# Mutations in an antibody Fv modelled against acylphosphatase

This site on an acylphosphatase from Bdellovibrionota mixes acidic, basic and nonpolar side chains along a helix and its neighboring strands and loops. A binder must cover the nonpolar surface without stripping water from charged groups and leaving them unpaired.

Target sequence: MLQMTLIIKGKVQRVGFRYSVVDFVHSEKLPIVGHVRNMPDGSVHVIAQGDIEALKELHRFCTKGPPRAEVREVEQDLIQINKAEFSDFVVLAD

Starting Fv sequence: VH: DVQLQESGPSLVKPSQTLSLTCSVTGDSITFDLQSWIRKFPGNRLEYMGFVFIEGIIGYNPSLKSRISITRDTSKNQYYLDLNSVTTEDTATYYCANRGTSYWGQGTLVTVSA VL: DIVLTQSPATLSVTPGNSVSLSCRASQSVGRVLHWYQQKSHESPRLLIKYGSTLESGIPSRFSGSGSGTDFTLSINSVETEDFGMYFCQQGYGNLHTFGGGTKLEIK

Computed backbone of the complex, before any changes:
Amino acid sequence: MLQMTLIIKGKVQRVGFRYSVVDFVHSEKLPIVGHVRNMPDGSVHVIAQGDIEALKELHRFCTKGPPRAEVREVEQDLIQINKAEFSDFVVLAD
Amino acid sequence: DVQLQESGPSLVKPSQTLSLTCSVTGDSITFDLQSWIRKFPGNRLEYMGFVFIEGIIGYNPSLKSRISITRDTSKNQYYLDLNSVTTEDTATYYCANRGTSYWGQGTLVTVSA
Amino acid sequence: DIVLTQSPATLSVTPGNSVSLSCRASQSVGRVLHWYQQKSHESPRLLIKYGSTLESGIPSRFSGSGSGTDFTLSINSVETEDFGMYFCQQGYGNLHTFGGGTKLEIK
Repeated sequence: MLQMTLIIKGKVQRVGFRYSVVDFVHSEKLPIVGHVRNMPDGSVHVIAQGDIEALKELHRFCTKGPPRAEVREVEQDLIQINKAEFSDFVVLAD
Repeated sequence: DVQLQESGPSLVKPSQTLSLTCSVTGDSITFDLQSWIRKFPGNRLEYMGFVFIEGIIGYNPSLKSRISITRDTSKNQYYLDLNSVTTEDTATYYCANRGTSYWGQGTLVTVSA
Repeated sequence: DIVLTQSPATLSVTPGNSVSLSCRASQSVGRVLHWYQQKSHESPRLLIKYGSTLESGIPSRFSGSGSGTDFTLSINSVETEDFGMYFCQQGYGNLHTFGGGTKLEIK
């Protein structure tokens, strides 16, 4: 089980990015749990827990995002974890 | 049209390093997962390891001291190095991309004196 | 290591009949279980991912079910091109492992 953290920079807020990420995970039926949120600095942050192949699919989606997004940079990190710490993949409200 | 092709020697002597190249055409490997899998005589499959973006790698623990998987995104290629081979490393070697959605045709490598 | 046990080792079937192939994991793999077909002189082909998701281009007579430790690949109305080896593979653990395979052959 892995945890991937993404920091997505560019024109990524107010373009439907967070909801497109949740829709992607659910419509592709990826066994990923965690959340996506806007950050005050204008970036979008993702915490995703799952297997490497599912996380790779999510990463690939996030390098492009929805049609209105302009992704300039994606920073990523992966760590090993013992078990899932979330029950679903959701937009995290502040 | 995505295609993968393994290349390298078909015969390697014991104690040498087995080196294989996977060439990918029809899609970029930059944001994808690249894997090596081998099939032993008797139809047993073994996942050898993967490489992902920015040097993220995972190796089969039984091979950890001997294996290296690397890639060159400018050539759209990735590589397997397996050190100190024995006759027990005789197998058909496959490369795979987009996880395991696309496989190369495989290359038989025989390790023999 | 997570051990995958496939049964039966060999399954003989007359074309037109339906079959089920079993894969049992030594510990839970959640839904992270995939099925492959390999015919003679061909590379493995992904059929089912994540227990039940049919890969694009795979005929609908193939289906997968199960989660945790017990998984099934079903072939409804076997066709002559379906004969060959079938493997399960788990990607849940740090080490991805394959089952020993089931040979599907003509009766």

All structures and outcomes here are computational: a prediction, not an assay, decides each comparison. Numbering is sequential along each chain and follows no antibody scheme. Binder residues are marked heavy or light. Each design is built on and compared with the working design, the best so far, which is initially the starting Fv.

Design 1. Under heavy F52L, the predicted affinity moves downward. In CDR-H2, the phenylalanine lies against target K56 and H59, whereas leucine meets target I52 in a shifted pose. Heavy F31 picks up target K56 and Q76, but heavy D32 loses its salt bridge to target R60, heavy L33 leaves target E53 and K56, and heavy R98 approaches the similarly charged target K56. The broad aromatic ring may help seat the heavy chain on the helix.

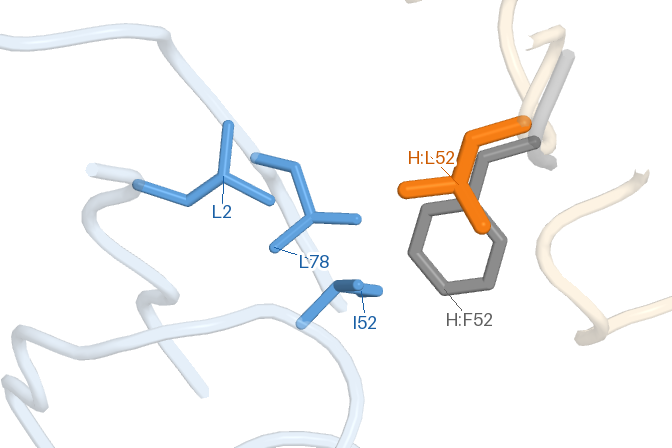
Heavy F52L near target L2, I52 and L78, with the old binder laid onto the new pose, the old side chain gray, the new one orange and target residues blue. Here and below, any dashes link polar atoms that lie close in one sampled model; some don't hold up in repeat predictions, and the text doesn't count them.

Design 2. For the light G91N variant, the predicted affinity declines sharply. This CDR-L3 glycine only grazes target D51, and with asparagine the complex cannot be modelled reliably. An amide may fit poorly here or alter the loop, but the contacts do not establish a cause.

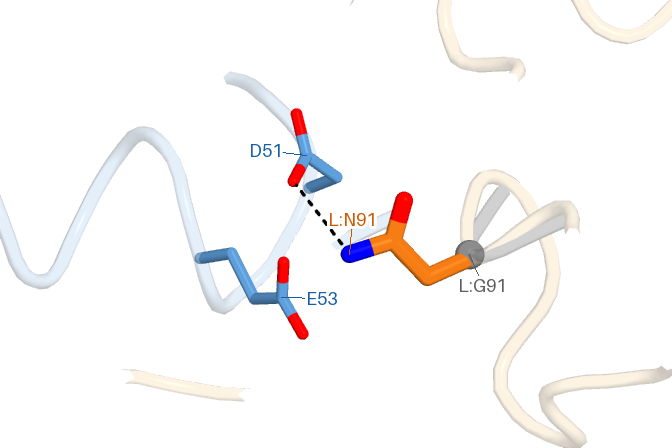
Light G91N beside target D51 and E53.

Design 3. Relative to the working design, light G91I is predicted to make the Fv a much poorer binder. The glycine's marginal contact with target D51 gives way to an uncertain binding arrangement. Isoleucine branches next to the backbone and could restrict the loop, although no dependable structure confirms this.

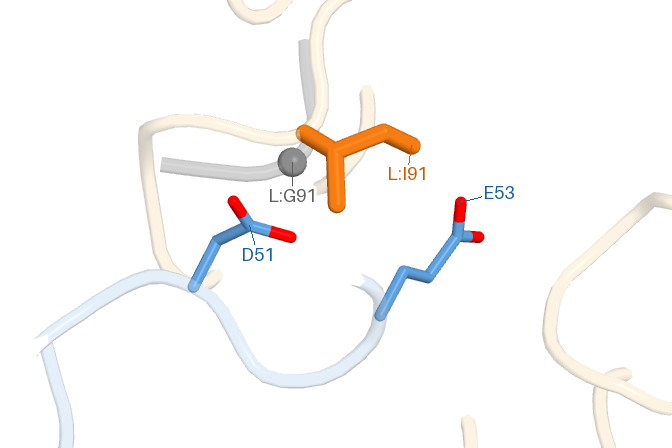
Light G91I beside target D51 and E53.

Design 4. Light R31Y is expected to strongly disfavor complex formation. The CDR-L1 arginine hydrogen-bonds to the backbone of target K29, while tyrosine finds no consistent partner. The pose shifts, breaking the salt bridge from heavy D32 to target R60 and separating heavy L33 from target E53. The arginine may tether this edge of the interface.

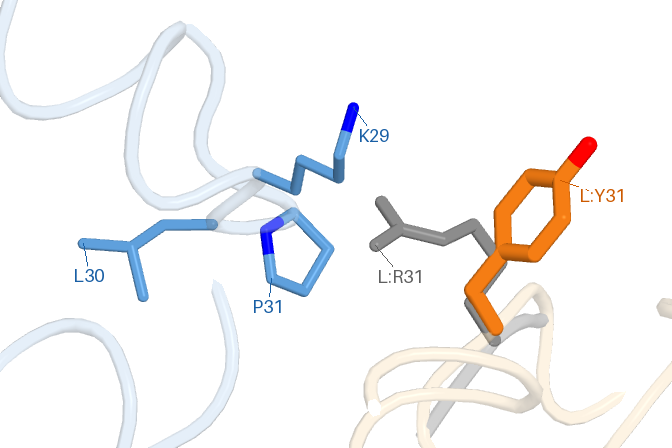
Light R31Y near target K29, L30 and P31.

Design 5. With light H96W, the binder is predicted to hold the target far less firmly. The CDR-L3 histidine makes only glancing contact with target I52, and the tryptophan variant has no reliable placement. The larger ring may crowd its neighbors, since a sparse contact need not mean spare room.

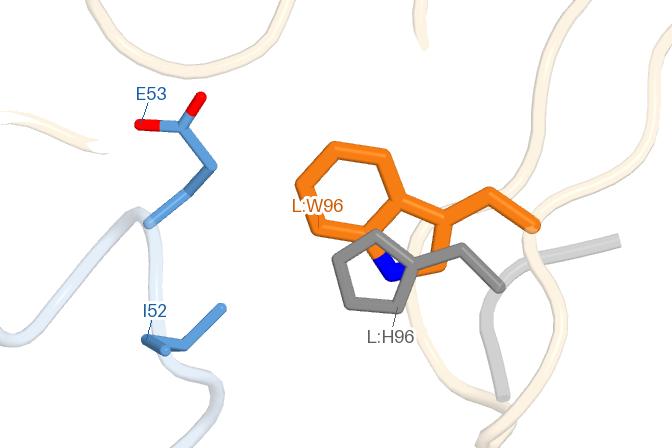
Light H96W near target I52 and E53.

Design 6. If light R31Q is applied, computed binding goes down steeply. The hydrogen bond to the target K29 backbone disappears, and glutamine forms no lasting replacement. Glutamine and tyrosine can both donate hydrogen bonds, so their shared result suggests that arginine's reach or positive charge matters.

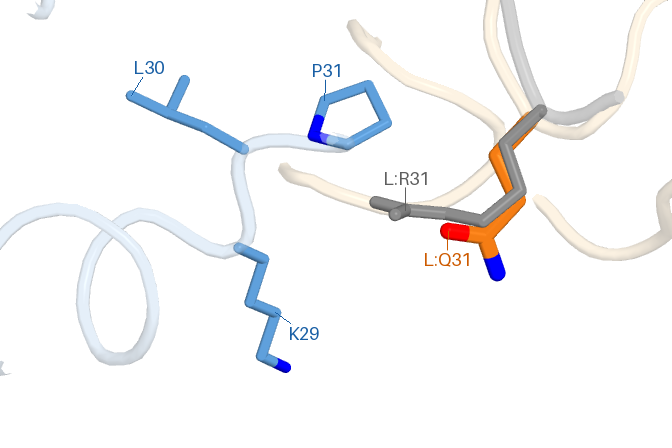
Light R31Q near target K29, L30 and P31.

Design 7. Under light V32F, the predicted affinity moves far downward. This CDR-L1 valine rests against target D51, whereas the phenylalanine variant yields no trustworthy complex. A space suited to a compact side chain may not admit a benzyl group.

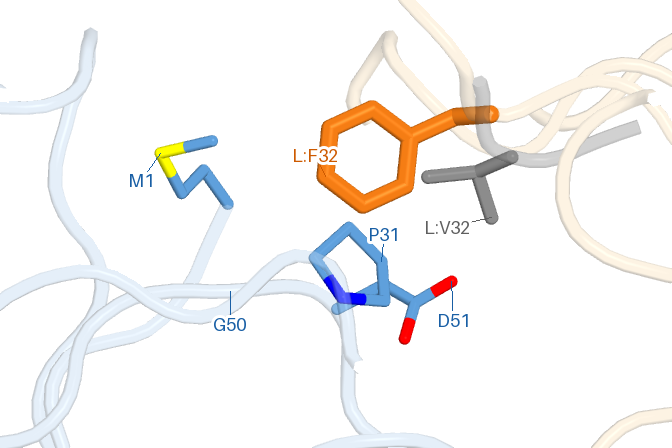
Light V32F among target M1, P31, G50 and D51.

Design 8. For the light Y50H variant, the modelled affinity declines greatly. The CDR-L2 tyrosine lies against target P31 and D51 and hydrogen-bonds to both D51 and the backbone of target A54. With histidine, the binding geometry is uncertain. Although also aromatic and polar, histidine is shorter and probably cannot span the same partners.

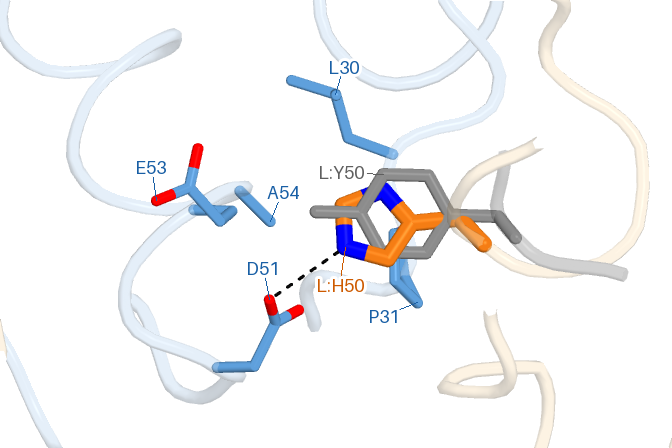
Light Y50H with target L30, P31, D51, E53 and A54.

Design 9. Relative to the working design, heavy F31D makes the Fv a better predicted binder. The CDR-H1 phenylalanine contacts target H59 and T63, while aspartate only brushes target K56 and R60. Elsewhere, heavy D32 now presses against target K56, and heavy T100 in CDR-H3 gains hydrogen bonding to target E53, including through its backbone. Negative charge plausibly suits this basic patch, and removing the ring may let other residues settle closer. Heavy F31D is carried forward.

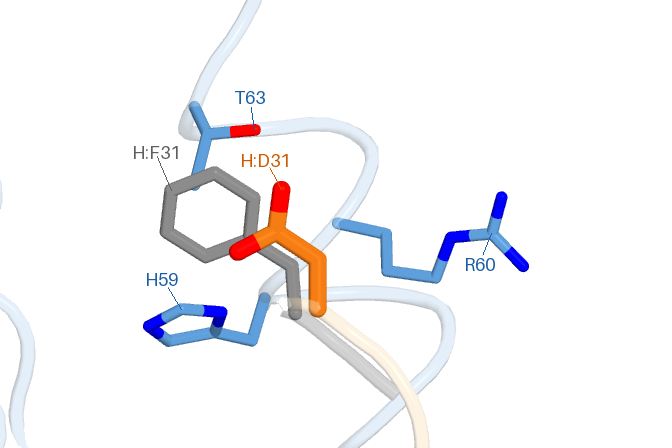
Heavy F31D near target H59, R60 and T63.

Design 10. Light Y50R is predicted to heavily disfavor complex formation. Tyrosine's network with target P31, D51 and A54 gives way to a poorly defined complex. Arginine offers length and a charge opposite to the nearby acids, yet like histidine it is no substitute. The position appears to depend on the geometry of the phenol ring and its hydroxyl.

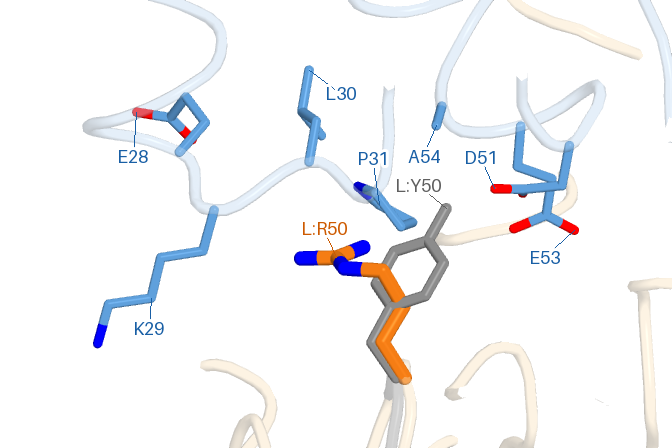
Light Y50R, laid onto the earlier design's pose, with target residues including P31, D51, E53 and A54.

Design 11. With heavy F52S, the binder is expected to hold the target much less firmly. The ring that covers target K56 and H59 is removed, and no dependable pose emerges. Together with the milder loss for leucine, this suggests that the position needs substantial nonpolar surface.

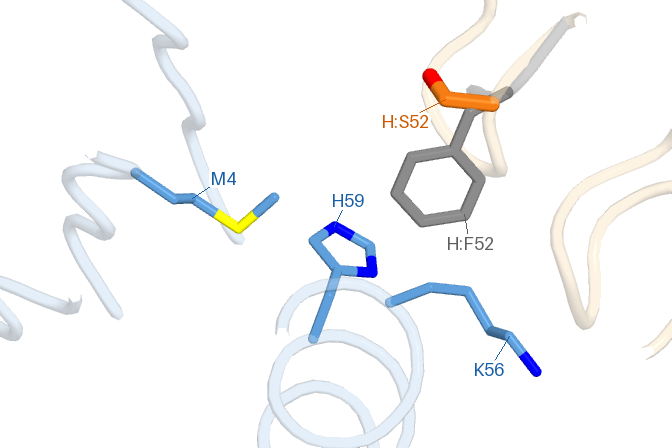
Heavy F52S, laid onto the earlier design's pose, near target M4, K56 and H59.

Design 12. If heavy F52W is applied, predicted binding goes up. Tryptophan keeps the contacts with target K56 and H59 and extends to target M4 and I52, although heavy L33 loses touch with target E53. The larger indole probably covers more of this partly nonpolar surface, consistent with the leucine and serine results. Heavy F52W joins heavy F31D in the working design.

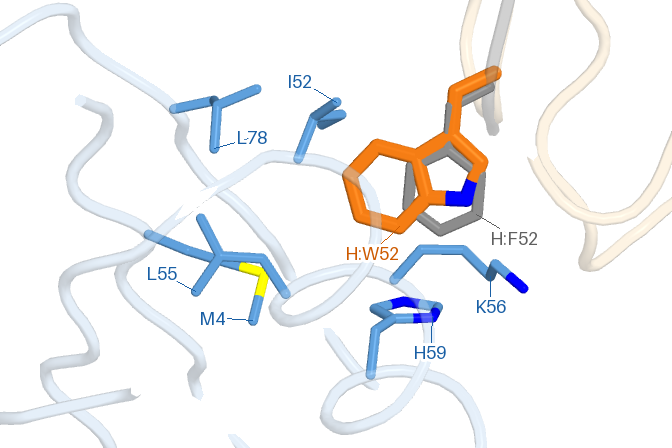
Heavy F52W among target M4, I52, L55, K56, H59 and L78.

Design 13. Under light G91L, the predicted affinity hardly moves. Where glycine barely reaches target D51, leucine lies against both D51 and E53. Light R31 and V32 gain contact with target P31, and light H34 hydrogen-bonds to target E53. However, heavy D32 loses its packing against target K56, and light K49 loses its salt bridge to target E53. These changes may offset one another, and the mutation is not kept. Because leucine is tolerated, size alone cannot explain the asparagine and isoleucine results.

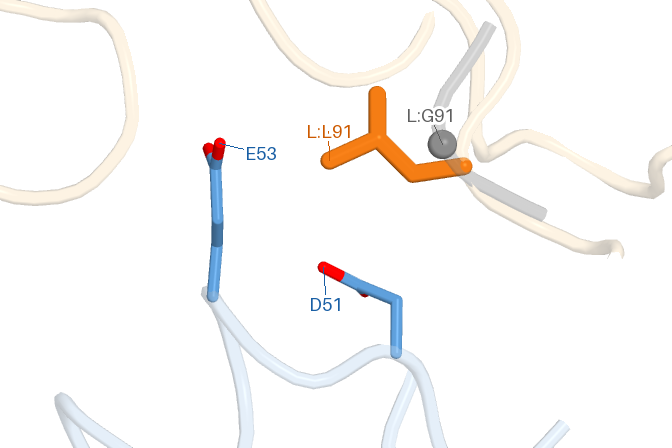
Light G91L beside target D51 and E53.

Design 14. For the light V32N variant, the computed affinity declines sharply. Asparagine trades valine's packing against target D51 for a hydrogen bond, and light H96 gains contact with target E53. Meanwhile, heavy D32 loses both its packing and its salt bridge with target K56, and the heavy T100 backbone loses its bond to target E53. The new hydrogen bond apparently cannot repay these losses or the cost of taking an amide out of water.

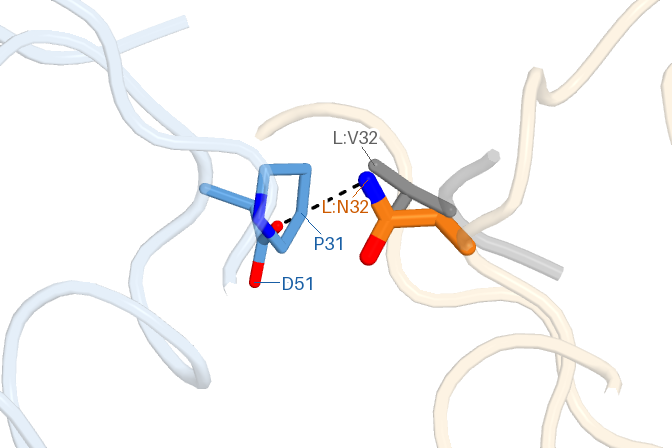
Light V32N near target P31 and D51.

Design 15. Relative to the working design, light G91D makes the Fv a far poorer predicted binder. In place of glycine's faint contact, aspartate puts a negative charge beside target D51. Target E53 loses its salt bridge with light K49 and its bond to the heavy T100 backbone, and heavy D32 no longer packs against target K56. Repulsion probably contributes, though neutral asparagine also fares badly here.

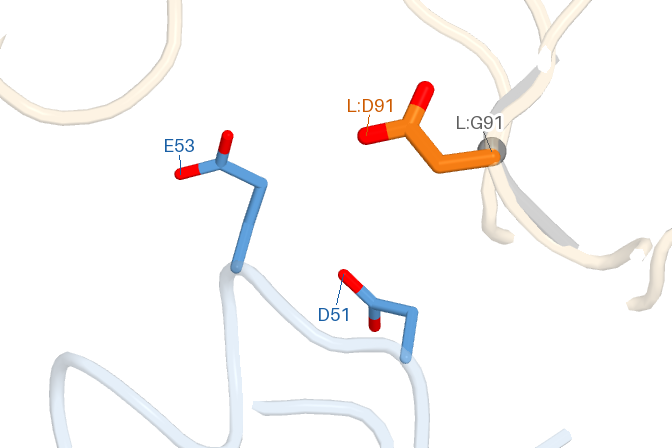
Light G91D beside target D51 and E53.

The best design overall is heavy F31D+F52W, with the light chain unchanged. It is predicted to bind far better than the starting Fv, and its interface is modelled with confidence.

Final sequence: VH: DVQLQESGPSLVKPSQTLSLTCSVTGDSITDDLQSWIRKFPGNRLEYMGFVWIEGIIGYNPSLKSRISITRDTSKNQYYLDLNSVTTEDTATYYCANRGTSYWGQGTLVTVSA VL: DIVLTQSPATLSVTPGNSVSLSCRASQSVGRVLHWYQQKSHESPRLLIKYGSTLESGIPSRFSGSGSGTDFTLSINSVETEDFGMYFCQQGYGNLHTFGGGTKLEIK

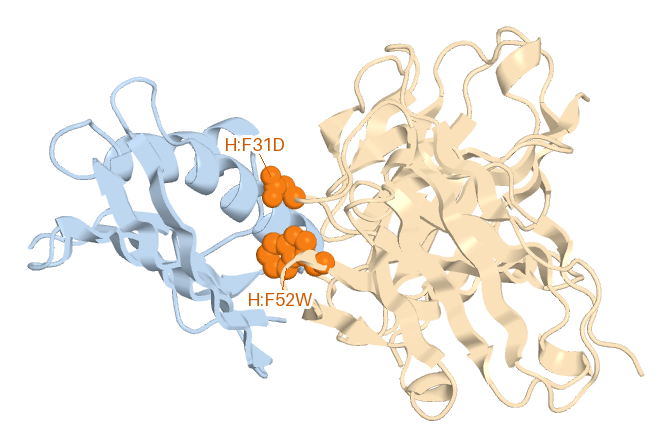
The final complex, with the target pale blue, the binder pale orange and the heavy F31D+F52W side chains as orange spheres.

On the heavy chain, the predictions favor a large aromatic at position 52, with tryptophan covering target M4, I52, K56 and H59. They prefer aspartate to phenylalanine at heavy 31, next to heavy D32 and its salt bridges to target K56 and R60. Heavy L33, F50 and I53 add nonpolar packing, heavy T100 and light K49 pair with target E53, and light Y92 engages target M1, though these supporting positions are untested by mutation.

On the light chain, the predictions favor arginine at 31 to reach the target K29 backbone, compact nonpolar valine at 32, and tyrosine at 50 to combine packing with hydrogen bonding around target D51. Light 91 accepts glycine or leucine. The changes to avoid are a smaller side chain at heavy 52, a bulky ring at light 32 or 96, asparagine at light 32 or 91, and isoleucine or aspartate at light 91, beside the target's acidic D51 and E53.